Nanobody variants against a helical face of a nucleotidyltransferase

This site on a nucleotidyltransferase poses a problem of mixed chemistry. Its helices display hydrophobic side chains among acids and lysines, so a binder has to cover nonpolar surface without leaving the neighbouring charges stranded. All the structures and binding outcomes described here come from computation, not measurement.

The target sequence is: MEYNLTKKEIRLDRKINELDRFVLDFCRLLDEYVLVSGYVSIIFGRSRATEDVDLLIPKMDIEEFSKRWEKIQNSGFECINTTEINEALAILNEGSNIRFSRKGKSIPNMEFKFIQNDIHKYSFGNKIKVIMKDETLYISSLEMQIAYKLMLGKEGNRKDLEDAKHIYELFKEKLNNEELLKLIRELNSEKEFELIK

The starting nanobody is: QVQLQESGGGLVQAGGSLRLSCAASGSKPRFFLMDWDRQAPGKQRELVATIFFNGTASYADSVKGRFTISRDNAKNTVYLQMNSLKPEDTAVYYCNAGLLTPKGDTEDYWGQGTQVTVSS

The predicted pose of the binder on its target:
């Protein structure tokens, strides 16, 4: 694994598995996106299963969304929530997710969300390119991923603390420490950070 | 109380340049992010550029390569350098600033806006 801070690129020596193929096949249908949450930990070797992959997308109007929806449907994916484009867009505009799976499957699924808040904006604006052989994915900022997982871990969400610890230990020599500590303070998560150090 | 004040708008010919400024007043800490948005007549407000507390920036596709967002933390001011202006850039430009809260949301502050008009 090689991390280039200046280019915001990570090169992984990782074999593309079935979950990775699902994510890659879906994300090729998009112009811009950022992957967040649990899948980010899994591609860095966190030993756990997931049925859901979380994705943030810039907001689209009905014309842009219809083009994207049709491309997704024509590429072997289906929305679990609804078959109606207008209903799907209404769910997204309310700040909720919709879920896509391969046609005829219930898992894995892509949790598709519009960027709704400044945390989402930060994750998108500070996204990192991940290179696996000849394939490319975009993931959230490592510092935000750690800080947000620590915040989620406050209420006994052990999985989130373990995800934060895994990323922190793997990258701590490369992280922007000033940025990380500021985010942890702003999210009032210093206690949780001490637990994983 | 935090107040944001935009300046630097005006009338410019296509191909010209303008520099917008947004000054924050008050004793608030350094913001998590600051945005420039714009709204043309009869259109929805759109995000133009964002600068984050870590100094990175992001841009709408329509302005990439032509606009540059920057900030001066000592003056608590954000700038938008707009080059190679087009008539399509005509809009009221708004400054927004956000503070991150412990709950993982943000507290937002908006300016009054400054008019940019690009003539052909």
């Amino acid at each position: 694994m090689e991390y280039n801070l200046t280019k915001k690129e990570i090169r992984l020596d990782r074999k593309i598995n079935e979950l990775d193929r699902f994510v890659l096949d879906f994300c090729r249908l998009l112009d811009e996106y950022v992957l967040v949450s649990g899948y980010v930990s899994i591609i860095f070797g966190r030993s756990r299963a997931t049925e859901d992959v979380d994705l943030l997308i810039p907001k689209m109007d009905i014309e842009e969304f219809s083009k994207r929806w049709e491309k997704i449907q024509n590429s072997g994916f289906e929305c679990i929530n609804t078959t109606e484009i207008n209903e799907a867009l209404a769910i997204l505009n309310e700040g909720s997710n919709i879920r896509f799976s391969r046609k005829g499957k219930s898992i894995p699924n892509m949790e598709f969300k519009f960027i709704q808040n400044d945390i989402h904006k930060y994750s998108f604006g500070n996204k990192i390119k991940v290179i696996m052989k000849d394939e490319t994915l975009y993931i959230s900022s490592l510092e935000m991923q750690i800080a947000y997982k620590l915040m989620l871990g406050k209420e006994g969400n052990r999985k989130d603390l373990e995800d934060a610890k895994h990323i922190y230990e793997l990258f701590k020599e490369k992280l922007n420490n000033e940025e990380l500590l500021k985010l942890i303070r702003e999210l009032n998560s210093e206690k949780e950070f001490e637990l994983i150090k | 109380q935090v107040q944001l004040q935009e300046s630097g708008g005006g009338l410019v010919q296509a191909g010209g340049s303008l520099r917008l400024s947004c000054a924050a007043s008050g004793s608030k800490p350094r913001f998590f992010l600051m945005d420039w948005d714009r709204q043309a007549p009869g259109k929805q407000r759109e995000l133009v550029a964002t600068i984050f507390f870590n100094g990175t920036a992001s841009y709408a596709d329509s302005v990439k390569g032509r606009f540059t967002i920057s900030r001066d933390n000592a003056k608590n001011t954000v700038y938008l350098q707009m080059n190679s202006l087009k008539p399509e850039d005509t809009a009221v430009y708004y400054c927004n600033a956000g503070l991150l809260t412990p709950k993982g949301d943000t507290e937002d502050y908006w300016g009054q806006g400054t008019q940019v008009t690009v003539s052909s």

Numbering runs sequentially along each chain, with no antibody scheme. The target residues named here are all numbered 118 or above, and the lower numbers belong to the binder. The starting design is the first lead.

Round 1 combines F53T and K103L. The binder's Phe53, in CDR2, rests against target Tyr122, Lys182 and Leu183, while Lys103, in CDR3, only grazes Met151. Predicted binding with this pair worsens sharply, and the variant cannot be placed reliably on the target. A small threonine probably cannot cover what the ring covers, though this round alone does not separate the mutations.

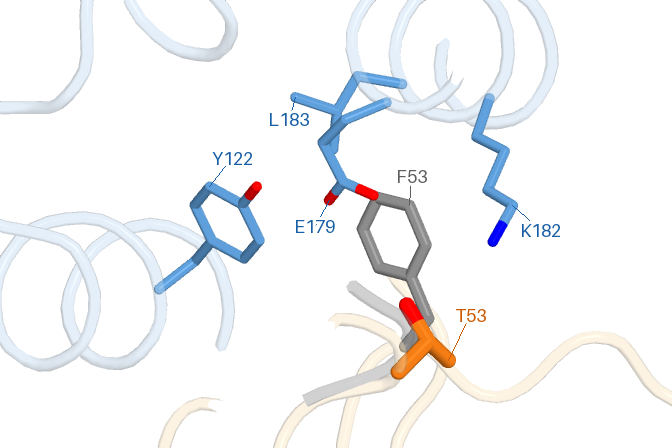
F53T, with the old side chain in gray, the new one in orange, and target Tyr122, Glu179, Lys182 and Leu183 in blue. Throughout, dashed lines are the polar contacts of just the one model drawn; the text counts only contacts that most of the models share.

Round 2 takes K103L alone, replacing the lysine that brushes target Met151. It seems from the prediction that this variant binds less strongly than the current lead. Its pose is uncertain, and so faint a contact does not explain the loss. The larger drop in round 1 suggests that F53T does harm of its own.

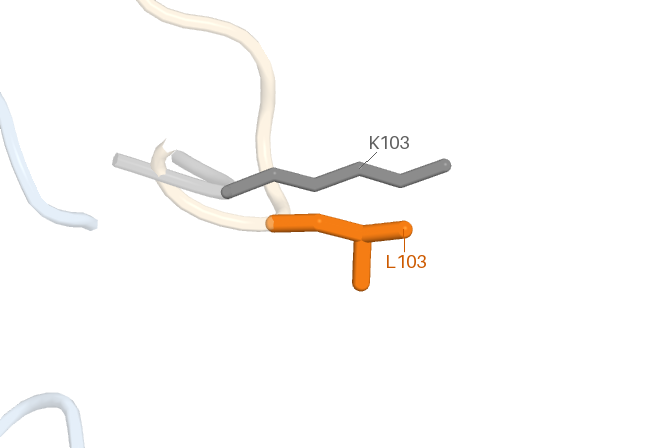
K103L, with no target residue near enough to be drawn.

Round 3 makes S58H, at a CDR2 serine that just reaches target Gly125. Assessed computationally, the binder underperforms the current lead. No dependable complex emerges, but a histidine ring may be too bulky this close to the target helix.

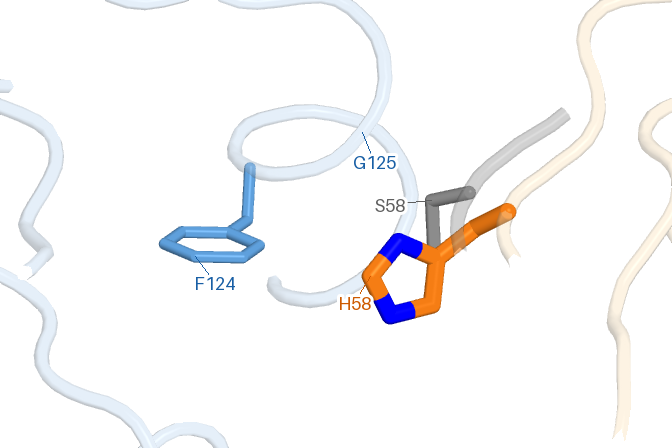
S58H beside target Phe124 and Gly125.

Round 4 pairs F52Y with T106W. Phe52 in CDR2 lies across target Lys121, Tyr122 and Gly125, and Thr106 in CDR3 hydrogen-bonds to Asp118. The variant behaves in the model as a badly compromised binder, with no settled orientation. The added hydroxyl may lack room, or tryptophan may spoil the bond to Asp118.

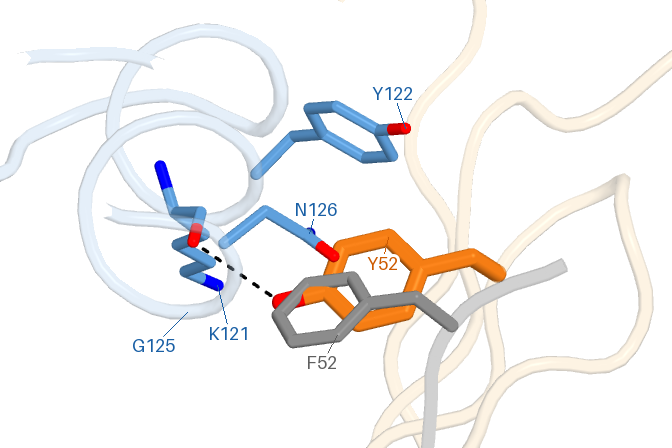
F52Y against target Lys121, Tyr122, Gly125 and Asn126.

Round 5, F52N with F53L, changes both CDR2 rings that meet target Tyr122. The computed verdict is that the pair strongly destabilizes binding. The new contacts cannot be read with confidence, but an amide and a leucine would offer less nonpolar surface than the rings do.

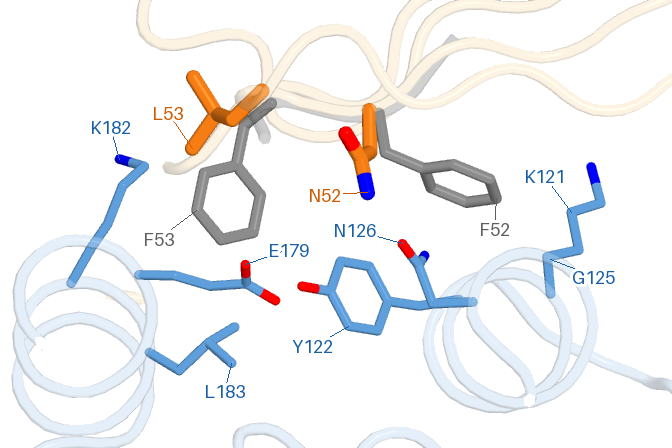
F52N and F53L laid onto the earlier pose, near target Lys121, Tyr122, Lys182 and Leu183.

Round 6 brings in L33R and L100F. Leu33 in CDR1 touches target Asp118 and Lys121, and Leu100 in CDR3 nestles among Ile119, Glu186 and Leu187. Incorporating both is expected to reduce affinity. Arginine could in principle pair with Asp118, but no trustworthy pose shows it, and a rigid ring may fit poorly at position 100.

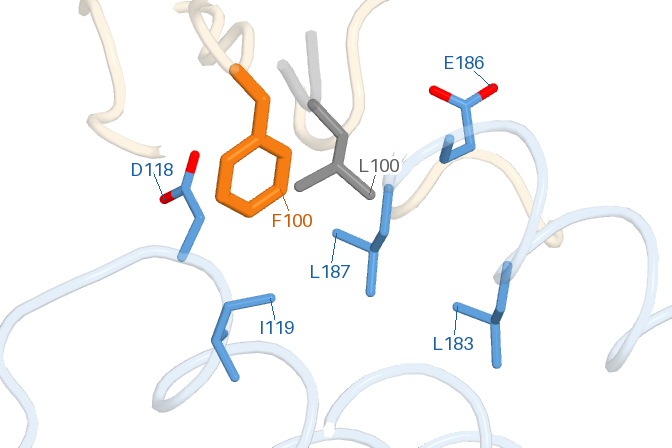
L100F among target Ile119, Leu183, Glu186 and Leu187.

Round 7 tries F52W and T106N, altering the ring over target Tyr122 and the threonine bonded to Asp118. Modelled binding with these mutations worsens greatly, and the geometry is unresolved. The indole may be too large, and asparagine may not reproduce the threonine's hydrogen bond.

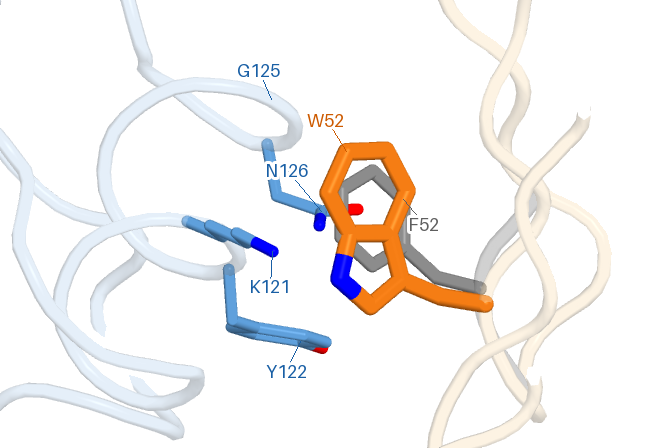
F52W next to target Lys121, Tyr122, Gly125 and Asn126.

Round 8 joins F52Y to F53L, at the phenylalanines flanking target Tyr122. The variant appears in the calculation to bind far less strongly than the current lead. No clear binding mode is found. Both swaps are fairly conservative, which suggests that at least one position depends on exact shape.

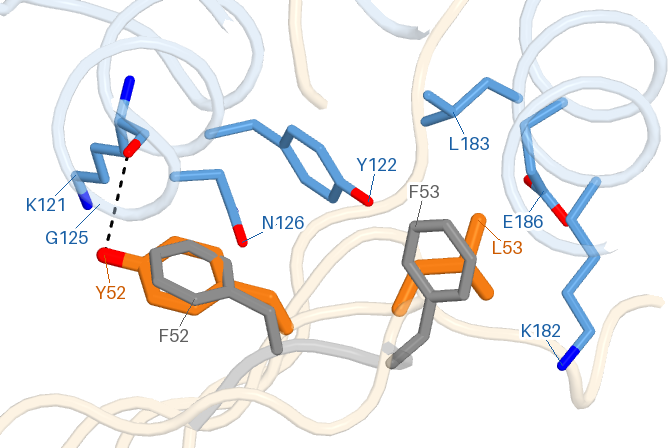
F52Y and F53L with target Lys121, Tyr122, Lys182 and Leu183.

Round 9 applies F52D and L100Y, where the old side chains cover target Tyr122 and Ile119 and their neighbours. On assessment, the binder is predicted to fall far short of the current lead, and its placement is doubtful. Burying a carboxylate is probably costly even near Lys121, and tyrosine may crowd the leucine's niche.

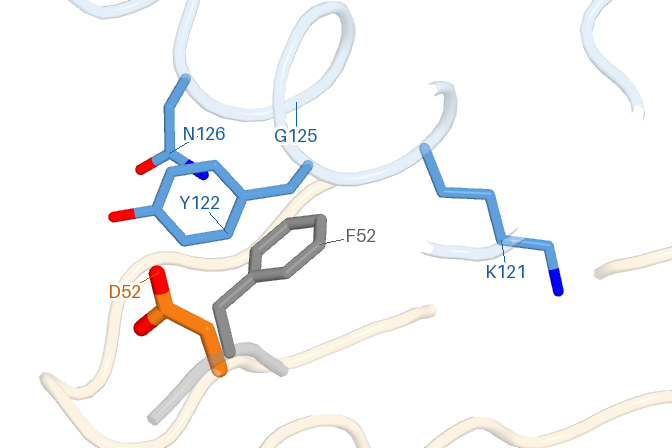
F52D superposed on the earlier pose, by target Lys121, Tyr122, Gly125 and Asn126.

Round 10 makes P29R and L33K in CDR1. Pro29 has no persistent partner, and Leu33 leans on target Asp118 and Lys121. The variant behaves as an improved binder in the prediction and becomes the current lead. Arg29 forms a salt bridge with Glu186, and Lys33 forms one with Asp118. The backbone of binder Arg30 gains a hydrogen bond to Lys182, and Thr56 takes over the Gly125 contact from Phe52. Binder Asp35 loses both its unfavorable approach to Asp118 and its salt bridge with Lys121. Better charge pairing is a plausible cause, but neither mutation can be credited alone.

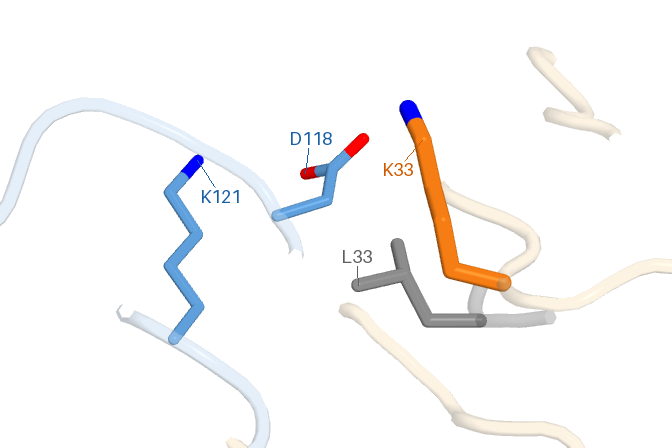
L33K facing target Asp118 and Lys121.

Round 11 adds F52W and G104L to this lead. Phe52 sits on target Lys121 and Tyr122, while Gly104 in CDR3 skims Ile119, Met151 and Leu187. The predicted verdict is severe destabilization of binding. No convincing complex is obtained, and added bulk at either site could be responsible.

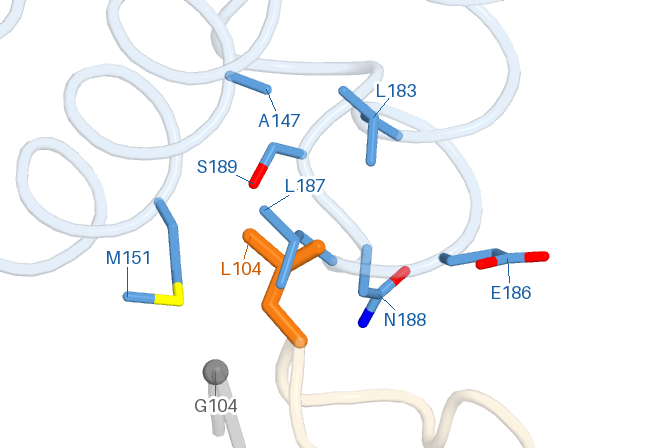
G104L laid onto the earlier pose, near target Ala147, Met151 and Leu187.

Round 12 introduces F53D and N54S. Phe53 contacts target Tyr122, Glu179, Lys182 and Leu183, and Asn54 hydrogen-bonds to Tyr122 and Asn126. Incorporating the pair is predicted to cut affinity steeply, leaving the pose undefined. Aspartate would put negative charge near Glu179, and serine may be too short to keep the asparagine's bonds.

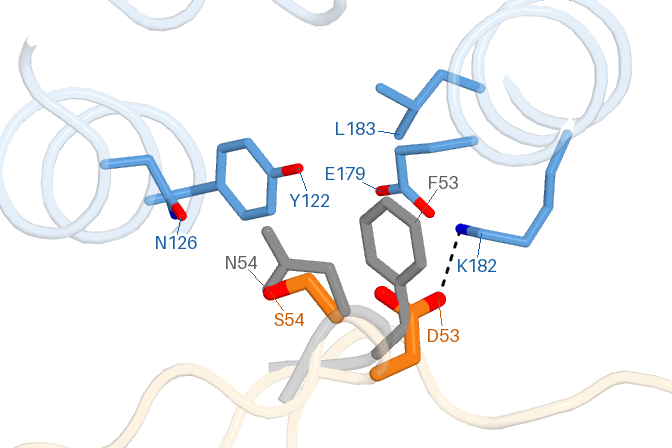
F53D and N54S beside target Tyr122, Asn126, Glu179, Lys182 and Leu183.

Round 13 couples N54S with G104P, changing the amide bonded to target Tyr122 and Asn126 and the glycine near Met151. Computed binding with these mutations worsens markedly. Without a reliable structure, lost hydrogen bonds and a CDR3 distorted by proline both remain possible causes.

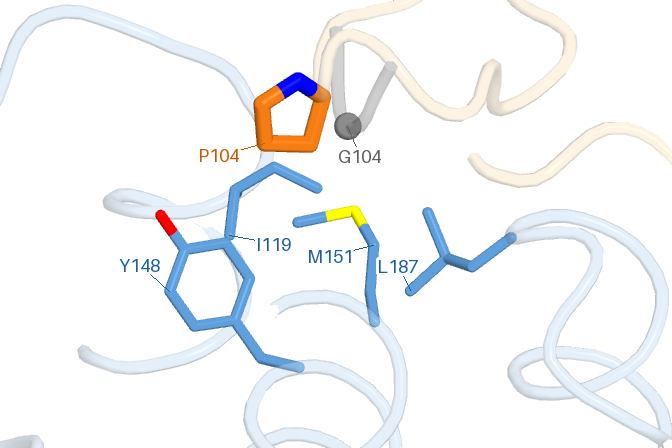
G104P near target Ile119, Tyr148, Met151 and Leu187.

Round 14 tests R29H and L100Y. Arg29 pairs with target Glu186, which Leu100 also touches, along with Ile119 and Leu187. It seems that the modelled variant binds much less strongly than the current lead. Its contacts are uncertain, but the shorter, mostly neutral histidine probably forfeits the salt bridge, and tyrosine may again be oversized.

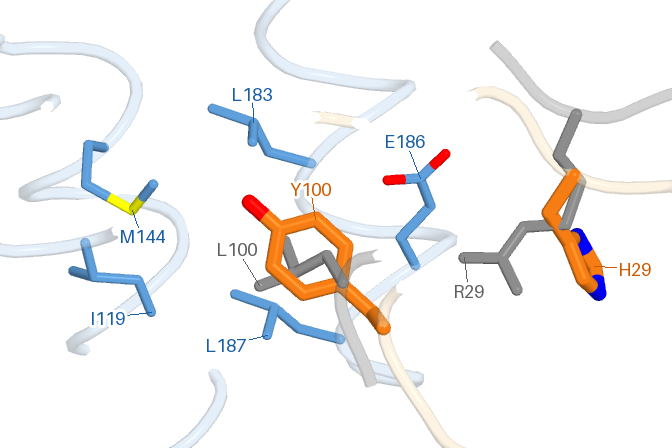
R29H and L100Y overlaid on the earlier pose, with target Ile119, Met144, Glu186 and Leu187.

Round 15 makes R30I in CDR1 and D108H in CDR3. Arg30 lies against target Lys182 and bonds to it through the backbone, while Asp108 sits close to the like-charged Asp118. Assessed in the model, this binder outperforms the current lead and replaces it. Ile30 keeps the same contacts with Lys182, and His108 now hydrogen-bonds to Asp118. Each mutation removes a charge from beside a target charge of the same sign, so reduced repulsion at either could explain the gain.

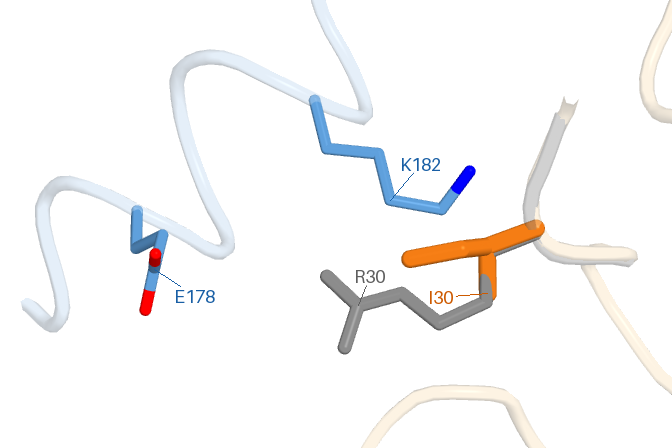
R30I alongside target Glu178 and Lys182.

Round 16 makes L100A alone, at the leucine set among target Ile119, Glu186 and Leu187. The variant is predicted to behave as a heavily compromised binder. Ala100 still touches Glu186 and gains a backbone hydrogen bond to it, but no longer reaches Ile119 or Leu187. Binder Phe32 trades Met144 and Leu183 for Ile119 and Glu186, and Asn54 loses its packing against Glu179. The leucine apparently both fills a hydrophobic niche and keeps its neighbours seated.

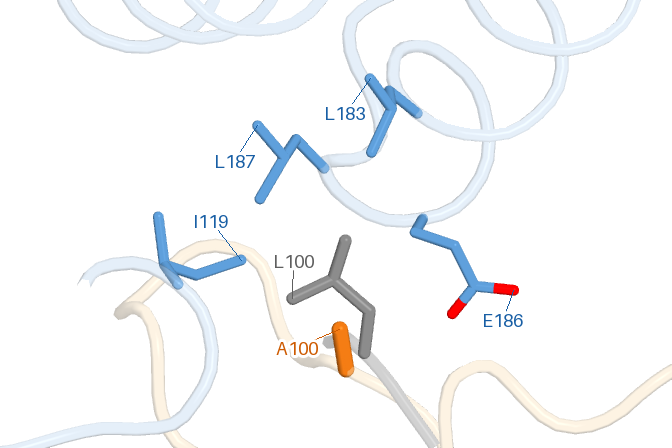
L100A amid target Ile119, Leu183, Glu186 and Leu187.

Round 17 makes K33L, returning the lysine that salt-bridges target Asp118 to its starting identity. The computed verdict is that the mutation stabilizes binding, and it is kept. Leu33 rests against Asp118 with no salt bridge, so the contacts do not explain the gain. Perhaps lysine's desolvation cost outweighs its charge pairing, particularly with His108 already engaging Asp118. This hints that P29R drives the gain in round 10, although the background differs.

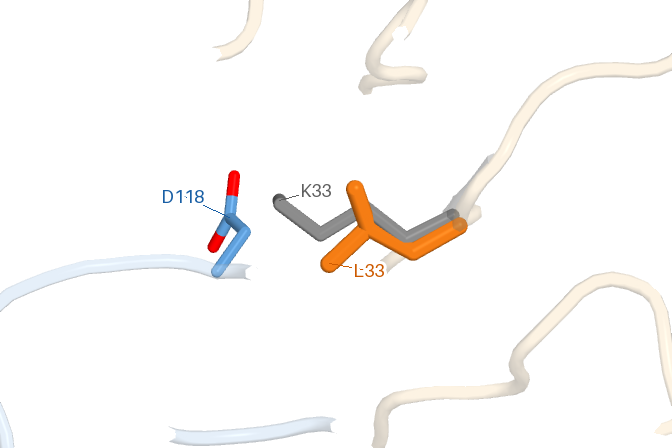
K33L next to target Asp118.

The best design of the series is the round 17 variant, which differs from the start by P29R, R30I and D108H. It is predicted to bind far better than the start, with a confidently modelled interface.

Its sequence is: QVQLQESGGGLVQAGGSLRLSCAASGSKRIFFLMDWDRQAPGKQRELVATIFFNGTASYADSVKGRFTISRDNAKNTVYLQMNSLKPEDTAVYYCNAGLLTPKGDTEHYWGQGTQVTVSS

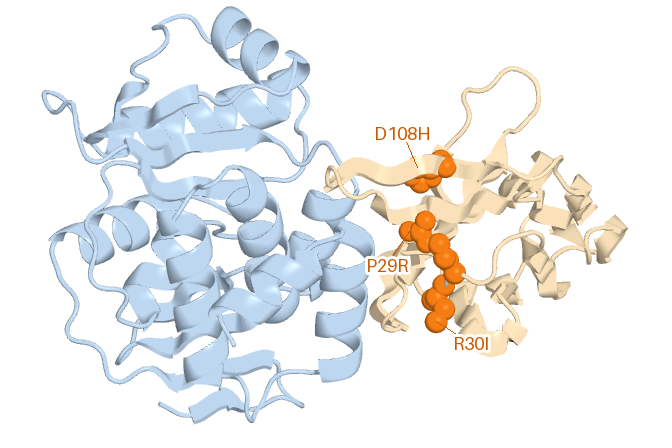
The final complex, with the target in pale blue, the binder in pale orange and the side chains that differ from the start as orange spheres.

The predictions favor a closely fitted hydrophobic centre. The clearest case is leucine at binder position 100, against target Ile119 and Leu187: alanine loses badly, and aromatic replacements appear only in losing pairs. Phenylalanine is favored at 52 and 53, around Tyr122, since every variant altering either ranks far lower, though each carries a second mutation. Phe32 covers Tyr122, Met144 and Leu183 but is never varied. Around this centre, the models keep modest polar side chains, with Asn54 and Thr56 bonding to Asn126 and Thr106 to Asp118.

At the rim, the predictions favor arginine at 29 opposite Glu186, isoleucine at 30 beside Lys182 and histidine at 108 beside Asp118, although none is tested alone. Leucine is preferred to lysine at 33 in that setting, so a salt bridge is not automatically a gain. They argue against like charges facing across the interface, against shrinking or enlarging the central hydrophobic residues, and against assuming that lightly engaged positions such as Ser58, Lys103 and possibly Gly104 are free to change.